Mutating a minibinder against a Bullifex flavodoxin family protein

The starting design is a minibinder of 63 residues, with two helices joined by an acidic loop, set against a flavodoxin family protein from Bullifex. All structures and binding effects described here are computed, not measured.

Target sequence: MQACIVIGGKNKDDQGILAVAKALSKGLESQGHSVDIINAYIDNDKKLTFYDYVIVGSSATTAFGGSIPDVISTFLKRCGQVSGKRCLAFVTKGGLRSQKTLSSLMKIMEQEGMYLKYSEVFKNEASALALGKRLNIERNF

Starting binder: QQQQQSEEEKFELFLKIYKEIIRKNEEEEEEEGGGEEDEEDDEDFRRMLFRQALLKFNFLLEQ

This is the structural model for those sequences.
Amino acid sequence: MQACIVIGGKNKDDQGILAVAKALSKGLESQGHSVDIINAYIDNDKKLTFYDYVIVGSSATTAFGGSIPDVISTFLKRCGQVSGKRCLAFVTKGGLRSQKTLSSLMKIMEQEGMYLKYSEVFKNEASALALGKRLNIERNF
Amino acid sequence: QQQQQSEEEKFELFLKIYKEIIRKNEEEEEEEGGGEEDEEDDEDFRRMLFRQALLKFNFLLEQ
Repeated sequence: MQACIVIGGKNKDDQGILAVAKALSKGLESQGHSVDIINAYIDNDKKLTFYDYVIVGSSATTAFGGSIPDVISTFLKRCGQVSGKRCLAFVTKGGLRSQKTLSSLMKIMEQEGMYLKYSEVFKNEASALALGKRLNIERNF
Repeated sequence: QQQQQSEEEKFELFLKIYKEIIRKNEEEEEEEGGGEEDEEDDEDFRRMLFRQALLKFNFLLEQ
């Protein structure tokens, strides 16, 4: 399967969410999947049309009480056809409001018509690697 | 009887997952100092917590 992990952390240089995304990618690659990591701040013109599975991640921020960065919603509106795509939403635990941040992200992804299959708050890279090794992204099993 | 016990175990698993998600959210709200929020926003948020639990429950059943 071809998958992507779109990250929109605190800023374009958020190393915490990148490390989590890389760990999740390694887990999925161990199953034989191909995974691209896409930074919504940098790769803002990337199209997702051809991916089989789309993962979107954000970081909890304290600035706006569980909101997600605007870069994520802007990216999803410009990334091509994502309606009906199977997807996963995640948040990296880095402060307060992780559950509220995850809920906001899920709402935005569903507003774009994406089909949520799983969601998670990751506290560390080990948790992301473990999920990636077991997550089933195959169609209709 | 065997099927009834299996369904009871599934229901108990779902409740455990859901209660844990609620507990984590309550910990975060207590640290935030609690504020008054619109009831409609709270209802939408509670639905999303329930949905999080359902997705995790289904994931574990597929293992």

In the text, residues numbered up to 63 are the binder's and higher numbers are the target's. Binder helix 1 lies along the target's L96 to Q99, where E28 hydrogen bonds to the backbone and E32 pairs with R97. E37, in the loop, pairs with K100. Helix 2 lays F45, M48 and Q52 on the target helix bearing S103 and M106, then L55 and F59 around the strand residue Y118. R51 and K56 form salt bridges with E110 and E120. Each mutant is built on and compared with the incumbent, the best design so far.

Do E31D, L49F, L55V and K56P together bring stronger predicted binding than the starting design has?

Prediction: No, binding weakens greatly, and the mutant has no reliable pose. In the incumbent, E31 touches L96, L49 grazes Q99 and S103, and L55 and K56 rest on Y118. Proline cannot keep the bridge to E120 and tends to break helices, making it a plausible but unisolated cause.

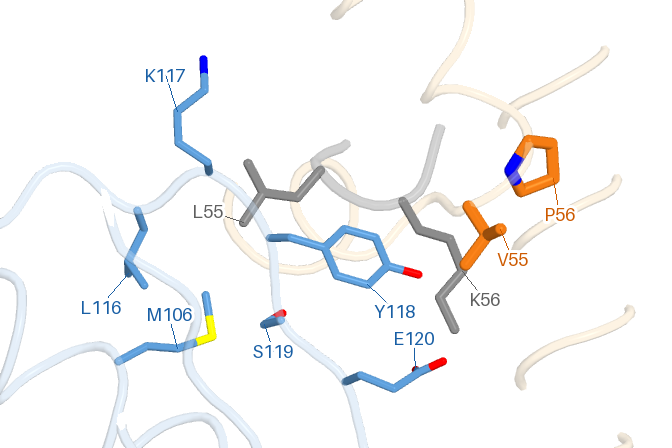
L55V and K56P, overlaid on the earlier pose near target Y118 and E120, with old side chains gray, new ones orange and target residues blue. Throughout, dashed lines are the polar contacts of just the one model drawn; only those that persist from model to model count as bonds in the text.

If the binder carried D44E, would its predicted binding get stronger?

Prediction: No, it would stay about the same. In helix 2, D44 only brushes the target's K107, while the longer glutamate forms a salt bridge with it. R51 loses contact with M106, which may offset any benefit.

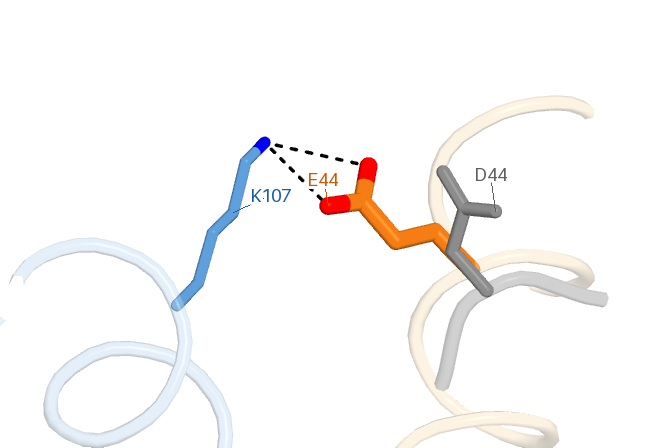
D44E beside target K107.

How does predicted affinity change with Q3H, N25D, F45N and Q52R?

Prediction: It holds roughly steady. Position 3 stays off the interface, D25 loosens from Q99, and N45 keeps only a faint touch on S103. R52 hydrogen bonds to Q99 instead of S103. Opposing effects could be hidden in this combination.

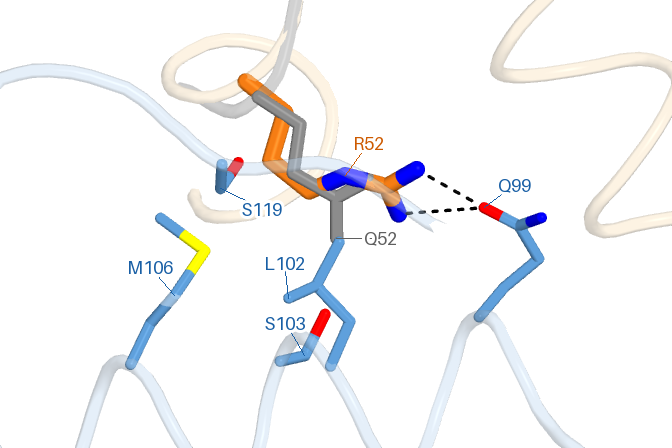
Q52R among target Q99, L102, S103 and M106.

What is the net predicted effect on binding of giving the incumbent D44S?

Prediction: Essentially none. Serine skims K107 just as aspartate does, and R51 again leaves M106. The charge at 44 seems to matter little here.

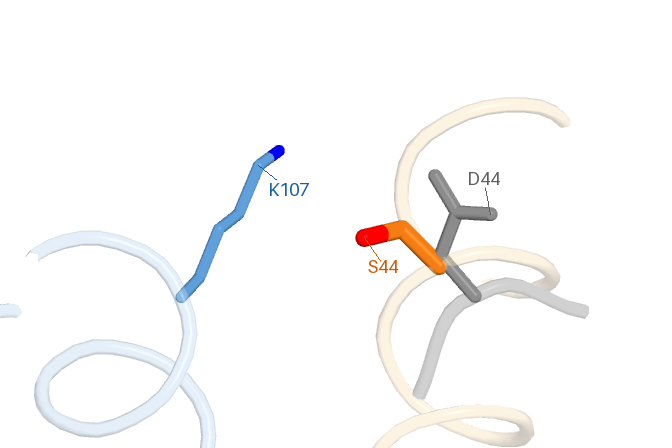
D44S beside target K107.

Is the mutant with E29A and E32A expected to keep, gain or lose binding?

Prediction: It is likely to gain, and becomes the incumbent. In helix 1, E29 has no lasting contact, and A29 just reaches R97. A32 gives up the salt bridge with R97 but sits against both it and L96, while N25 gains a hydrogen bond to R97. Small, helix-favoring alanines may fit this loop more snugly, though neither is tried alone.

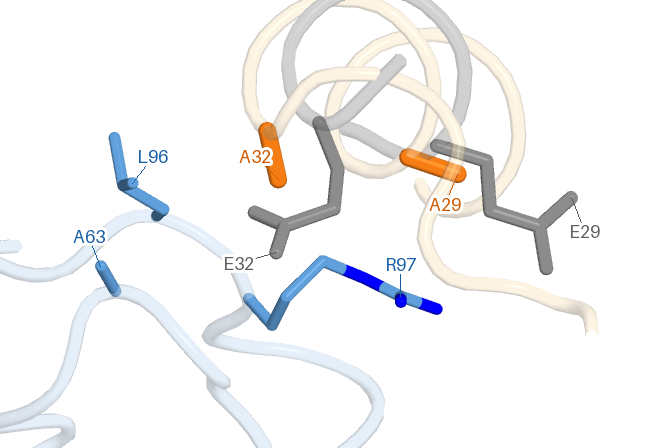
E29A and E32A near target L96 and R97.

Does E28Y bring stronger predicted binding than the incumbent has?

Prediction: No, binding weakens sharply. E28 pairs with the target's K93 and hydrogen bonds to the S98 side chain and the backbone of S98 and Q99. Tyrosine touches these residues but makes none of those bonds, suggesting that a ring cannot stand in for the carboxylate.

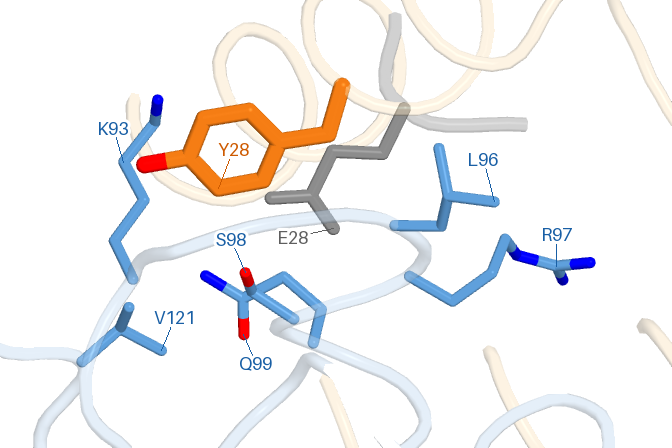
E28Y beside target K93, S98 and Q99.

If the binder carried E28S, A29I, R51M and L55S, would its predicted binding get stronger?

Prediction: No, it would weaken. S28 trades the glutamate's network for a hydrogen bond to R97, which I29 still only grazes. M51 meets L116 but cannot pair with E110, and S55 keeps Y118 while losing L116 and K117. Both helices lose contacts, so the cause may be shared.

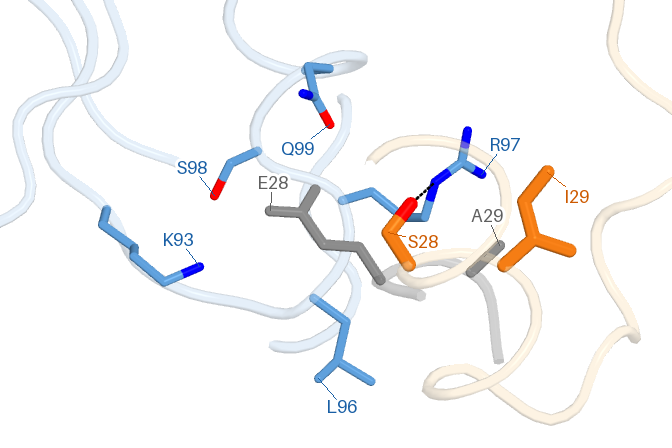
E28S and A29I near target K93 and L96 to Q99.

What change in predicted affinity results from F45N?

Prediction: Affinity rises, and this mutant becomes the incumbent. F45 lies against K100 and S103. Asparagine keeps the K100 contact and hydrogen bonds to S103, while the binder's E37 now bridges to R97 and K100. A small amide appears to suit this polar patch better than an aromatic ring.

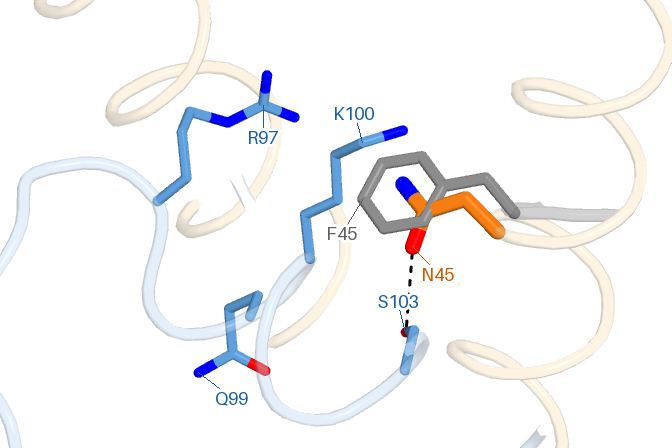
F45N near target K100 and S103.

What is the net predicted effect on binding of adding D44E and L49M?

Prediction: No real change. D44 now has a salt bridge with K107, which E44 reduces to simple contact. M49 reaches Q99 more fully than leucine, but the binder's Q52 loses two hydrogen bonds. These shifts may cancel.

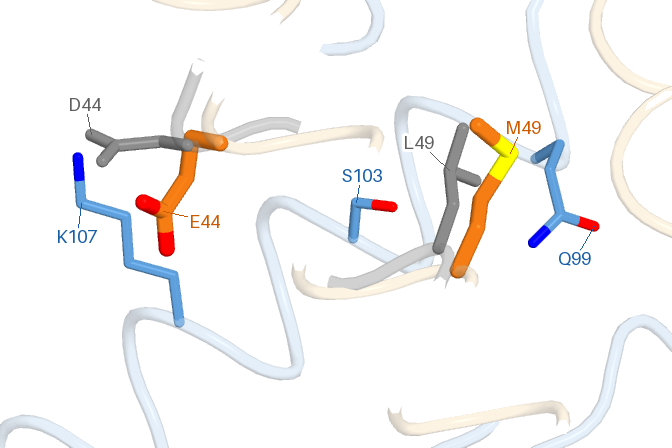
D44E and L49M near target Q99, S103 and K107.

Is the mutant with K24D, A29E, E37A and R51S expected to keep, gain or lose binding?

Prediction: It is likely to lose a great deal. A37 forfeits the bridges to R97 and K100, S51 forfeits the one to E110, and D24 retreats from Q99. New pairings of E29 with R97 and R47 with E110 apparently do not compensate.

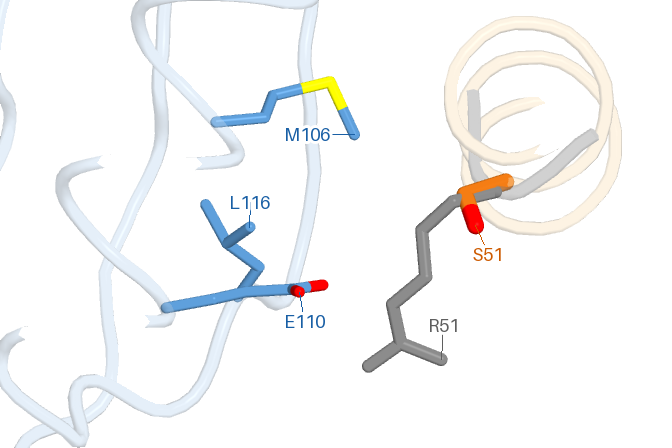
R51S near target M106, E110 and L116.

Does Q52R alone bring stronger predicted binding than the incumbent has?

Prediction: No, binding weakens greatly. Q52, in helix 2, hydrogen bonds to S103 and the Q99 backbone. Arginine keeps the contacts with L102 and M106 but replaces those bonds with a different one to Q99, and E28 and A32 lose contacts at the target loop. Its extra length may disturb the fit, although the earlier combination tolerates it, so context seems to matter.

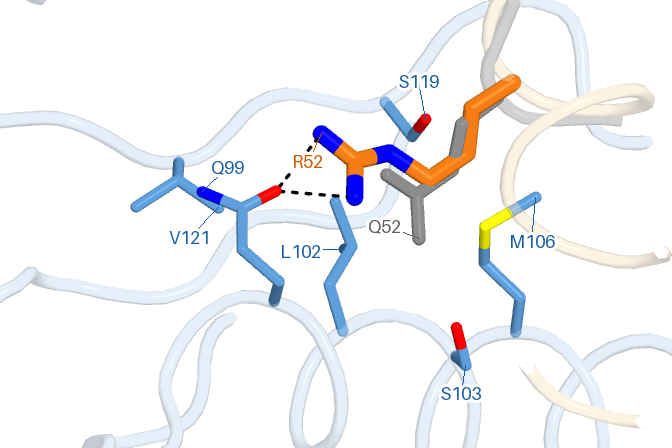
Q52R among target Q99, L102, S103 and M106.

If the binder carried N25R, D41L, D44L and L49V, would its predicted binding get stronger?

Prediction: No, it would weaken considerably. The leucines give up salt bridges with K100 and K107, and V49 is out of reach of the target. R25 switches its hydrogen bonding from R97 to S103 and the Q99 backbone, while N45 loses its contacts. Swapping acids for leucines and adding arginine probably suits this basic surface poorly.

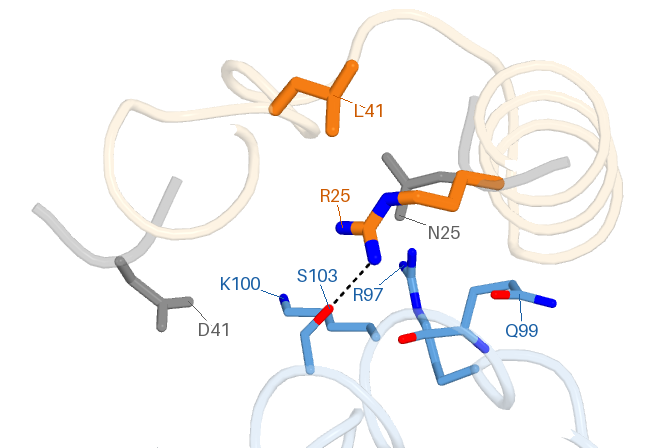
N25R and D41L near target R97, Q99, K100 and S103.

How does predicted affinity change with E28L, D44Y, K56L and F59L?

Prediction: It falls steeply, and the mutant cannot be placed with confidence. The mutations remove E28's hydrogen bonding, the bridges to K107 and E120, and the ring that covers Y118, L131 and L135. Given E28Y, position 28 is a reasonable suspect, but there are no dependable new contacts to judge by.

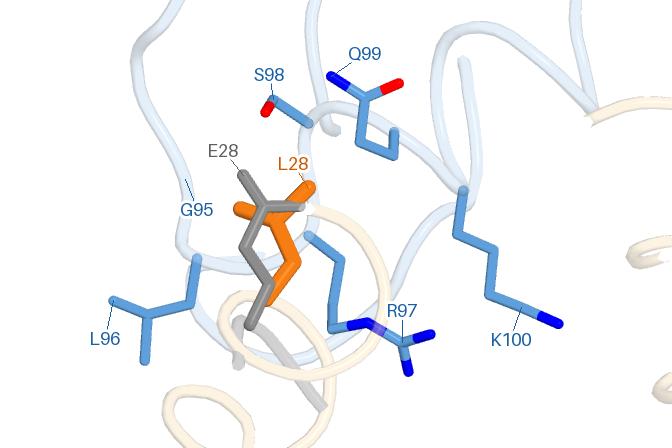
E28L, overlaid on the earlier pose beside target L96 to Q99.

What is the net predicted effect on binding of combining N25D and Q52R?

Prediction: A net loss. D25 turns a hydrogen bond with R97 into a salt bridge. R52 bonds to Q99, but both it and N45 lose their bonds to S103, and K56 parts from E120. The loss is milder than with Q52R alone, hinting that D25 helps.

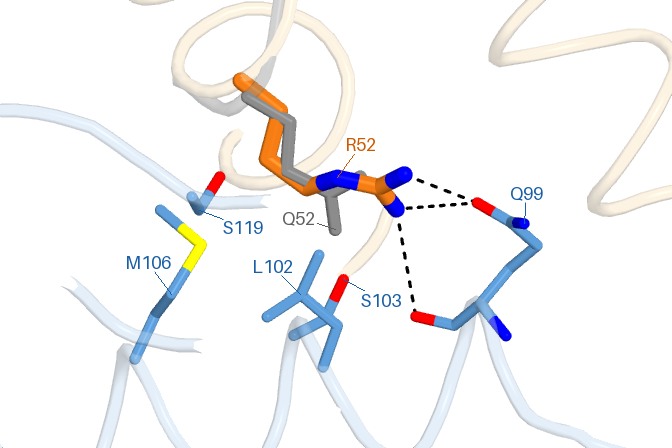
Q52R near target Q99, L102, S103 and M106.

Is the K24E mutant expected to keep, gain or lose binding?

Prediction: It is likely to lose. K24, in helix 1, leans on Q99, and glutamate hydrogen bonds to it instead. Meanwhile Q52 slips from the Q99 backbone and E28 from L96. Those losses may outweigh the new bond, though the contacts give no firm explanation.

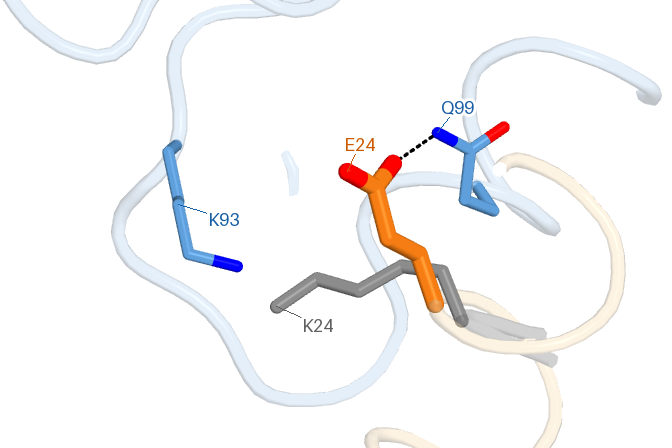
K24E near target K93 and Q99.

Do I22L, N25D, D44E and R51K together bring stronger predicted binding than the incumbent has?

Prediction: Yes, stronger binding results, and all four are carried forward. D25 forms a salt bridge with R97, and K51 keeps the bridge to E110 while adding contact with M106 and L116. R47 also pairs with E110, and F59 reaches R134. Position 22 stays off the interface, and E44 loses the K107 bridge and sits near the like-charged E110. D25 and K51 look the likelier contributors, but neither is isolated.

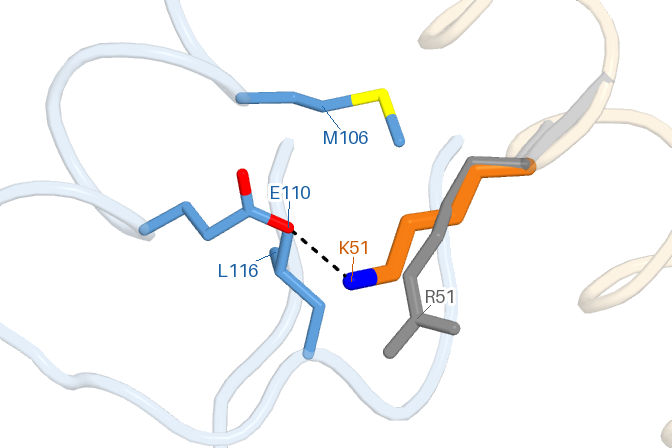
R51K near target M106, E110 and L116.

If the binder carried D25L, A32E, E44D and N45F, would its predicted binding get stronger?

Prediction: No, it would weaken greatly. L25 loses the R97 bridge and F45 the hydrogen bond to S103. E32 pairs with R97 but loses alanine's contact with F64, and E37 leaves R97. D44 regains its bridge to K107. Reversing mutations from earlier gains probably contributes to the loss.

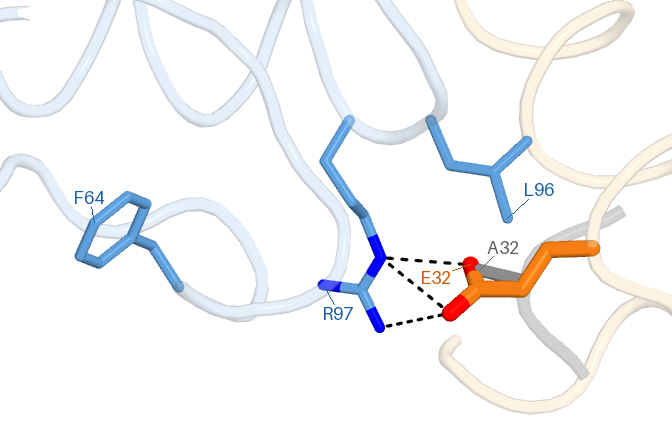
A32E near target F64, L96 and R97.

What change in predicted affinity results from D41E?

Prediction: Affinity holds about steady. Either acid at this helix 2 position bridges to K100, and glutamate's added contact seems to count for little. The incumbent stays.

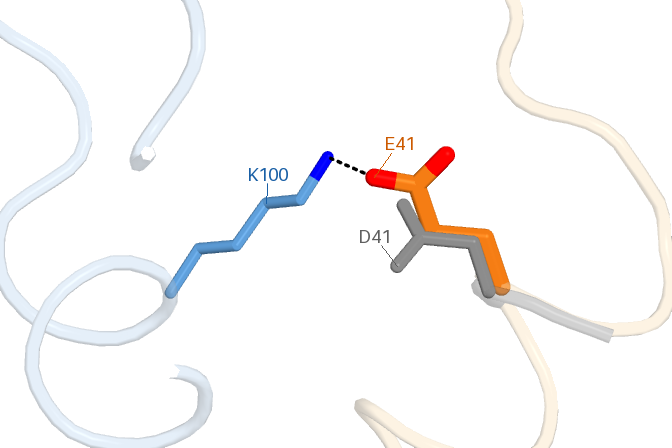
D41E beside target K100.

The best design overall carries I22L, N25D, E29A, E32A, D44E, F45N and R51K. It has a confidently modelled interface and is predicted to bind far better than the starting design.

Final binder: QQQQQSEEEKFELFLKIYKEILRKDEEEAEEAGGGEEDEEDDEENRRMLFKQALLKFNFLLEQ

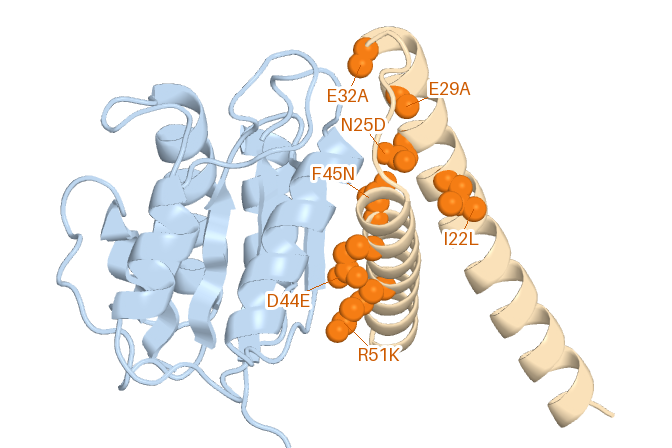
The final complex, with the target pale blue, the binder pale orange and side chains that differ from the start as orange spheres.

Against this target, the predictions favor glutamate at binder position 28 to grip the backbone of S98 and Q99, glutamine at 52 to bond with Q99 and S103, and asparagine at 45 beside S103. Lysine is preferred to glutamate at 24. With less certainty, since the evidence comes from combined mutations, they favor alanines at 29 and 32 against the target loop, acids at 25, 37 and 41 facing R97 and K100, and basic residues at 51 and 56 facing E110 and E120. M48, L55 and F59 supply nonpolar contact from M106 across Y118 to L135. Position 44 accepts aspartate, glutamate or serine.

The predictions argue against replacing E28, using arginine at 52 or returning to an aromatic ring at 45, and more tentatively against proline in helix 2 or removing several salt bridges at once. An added salt bridge or hydrogen bond does not by itself assure a predicted gain, so check what the rest of the interface gives up.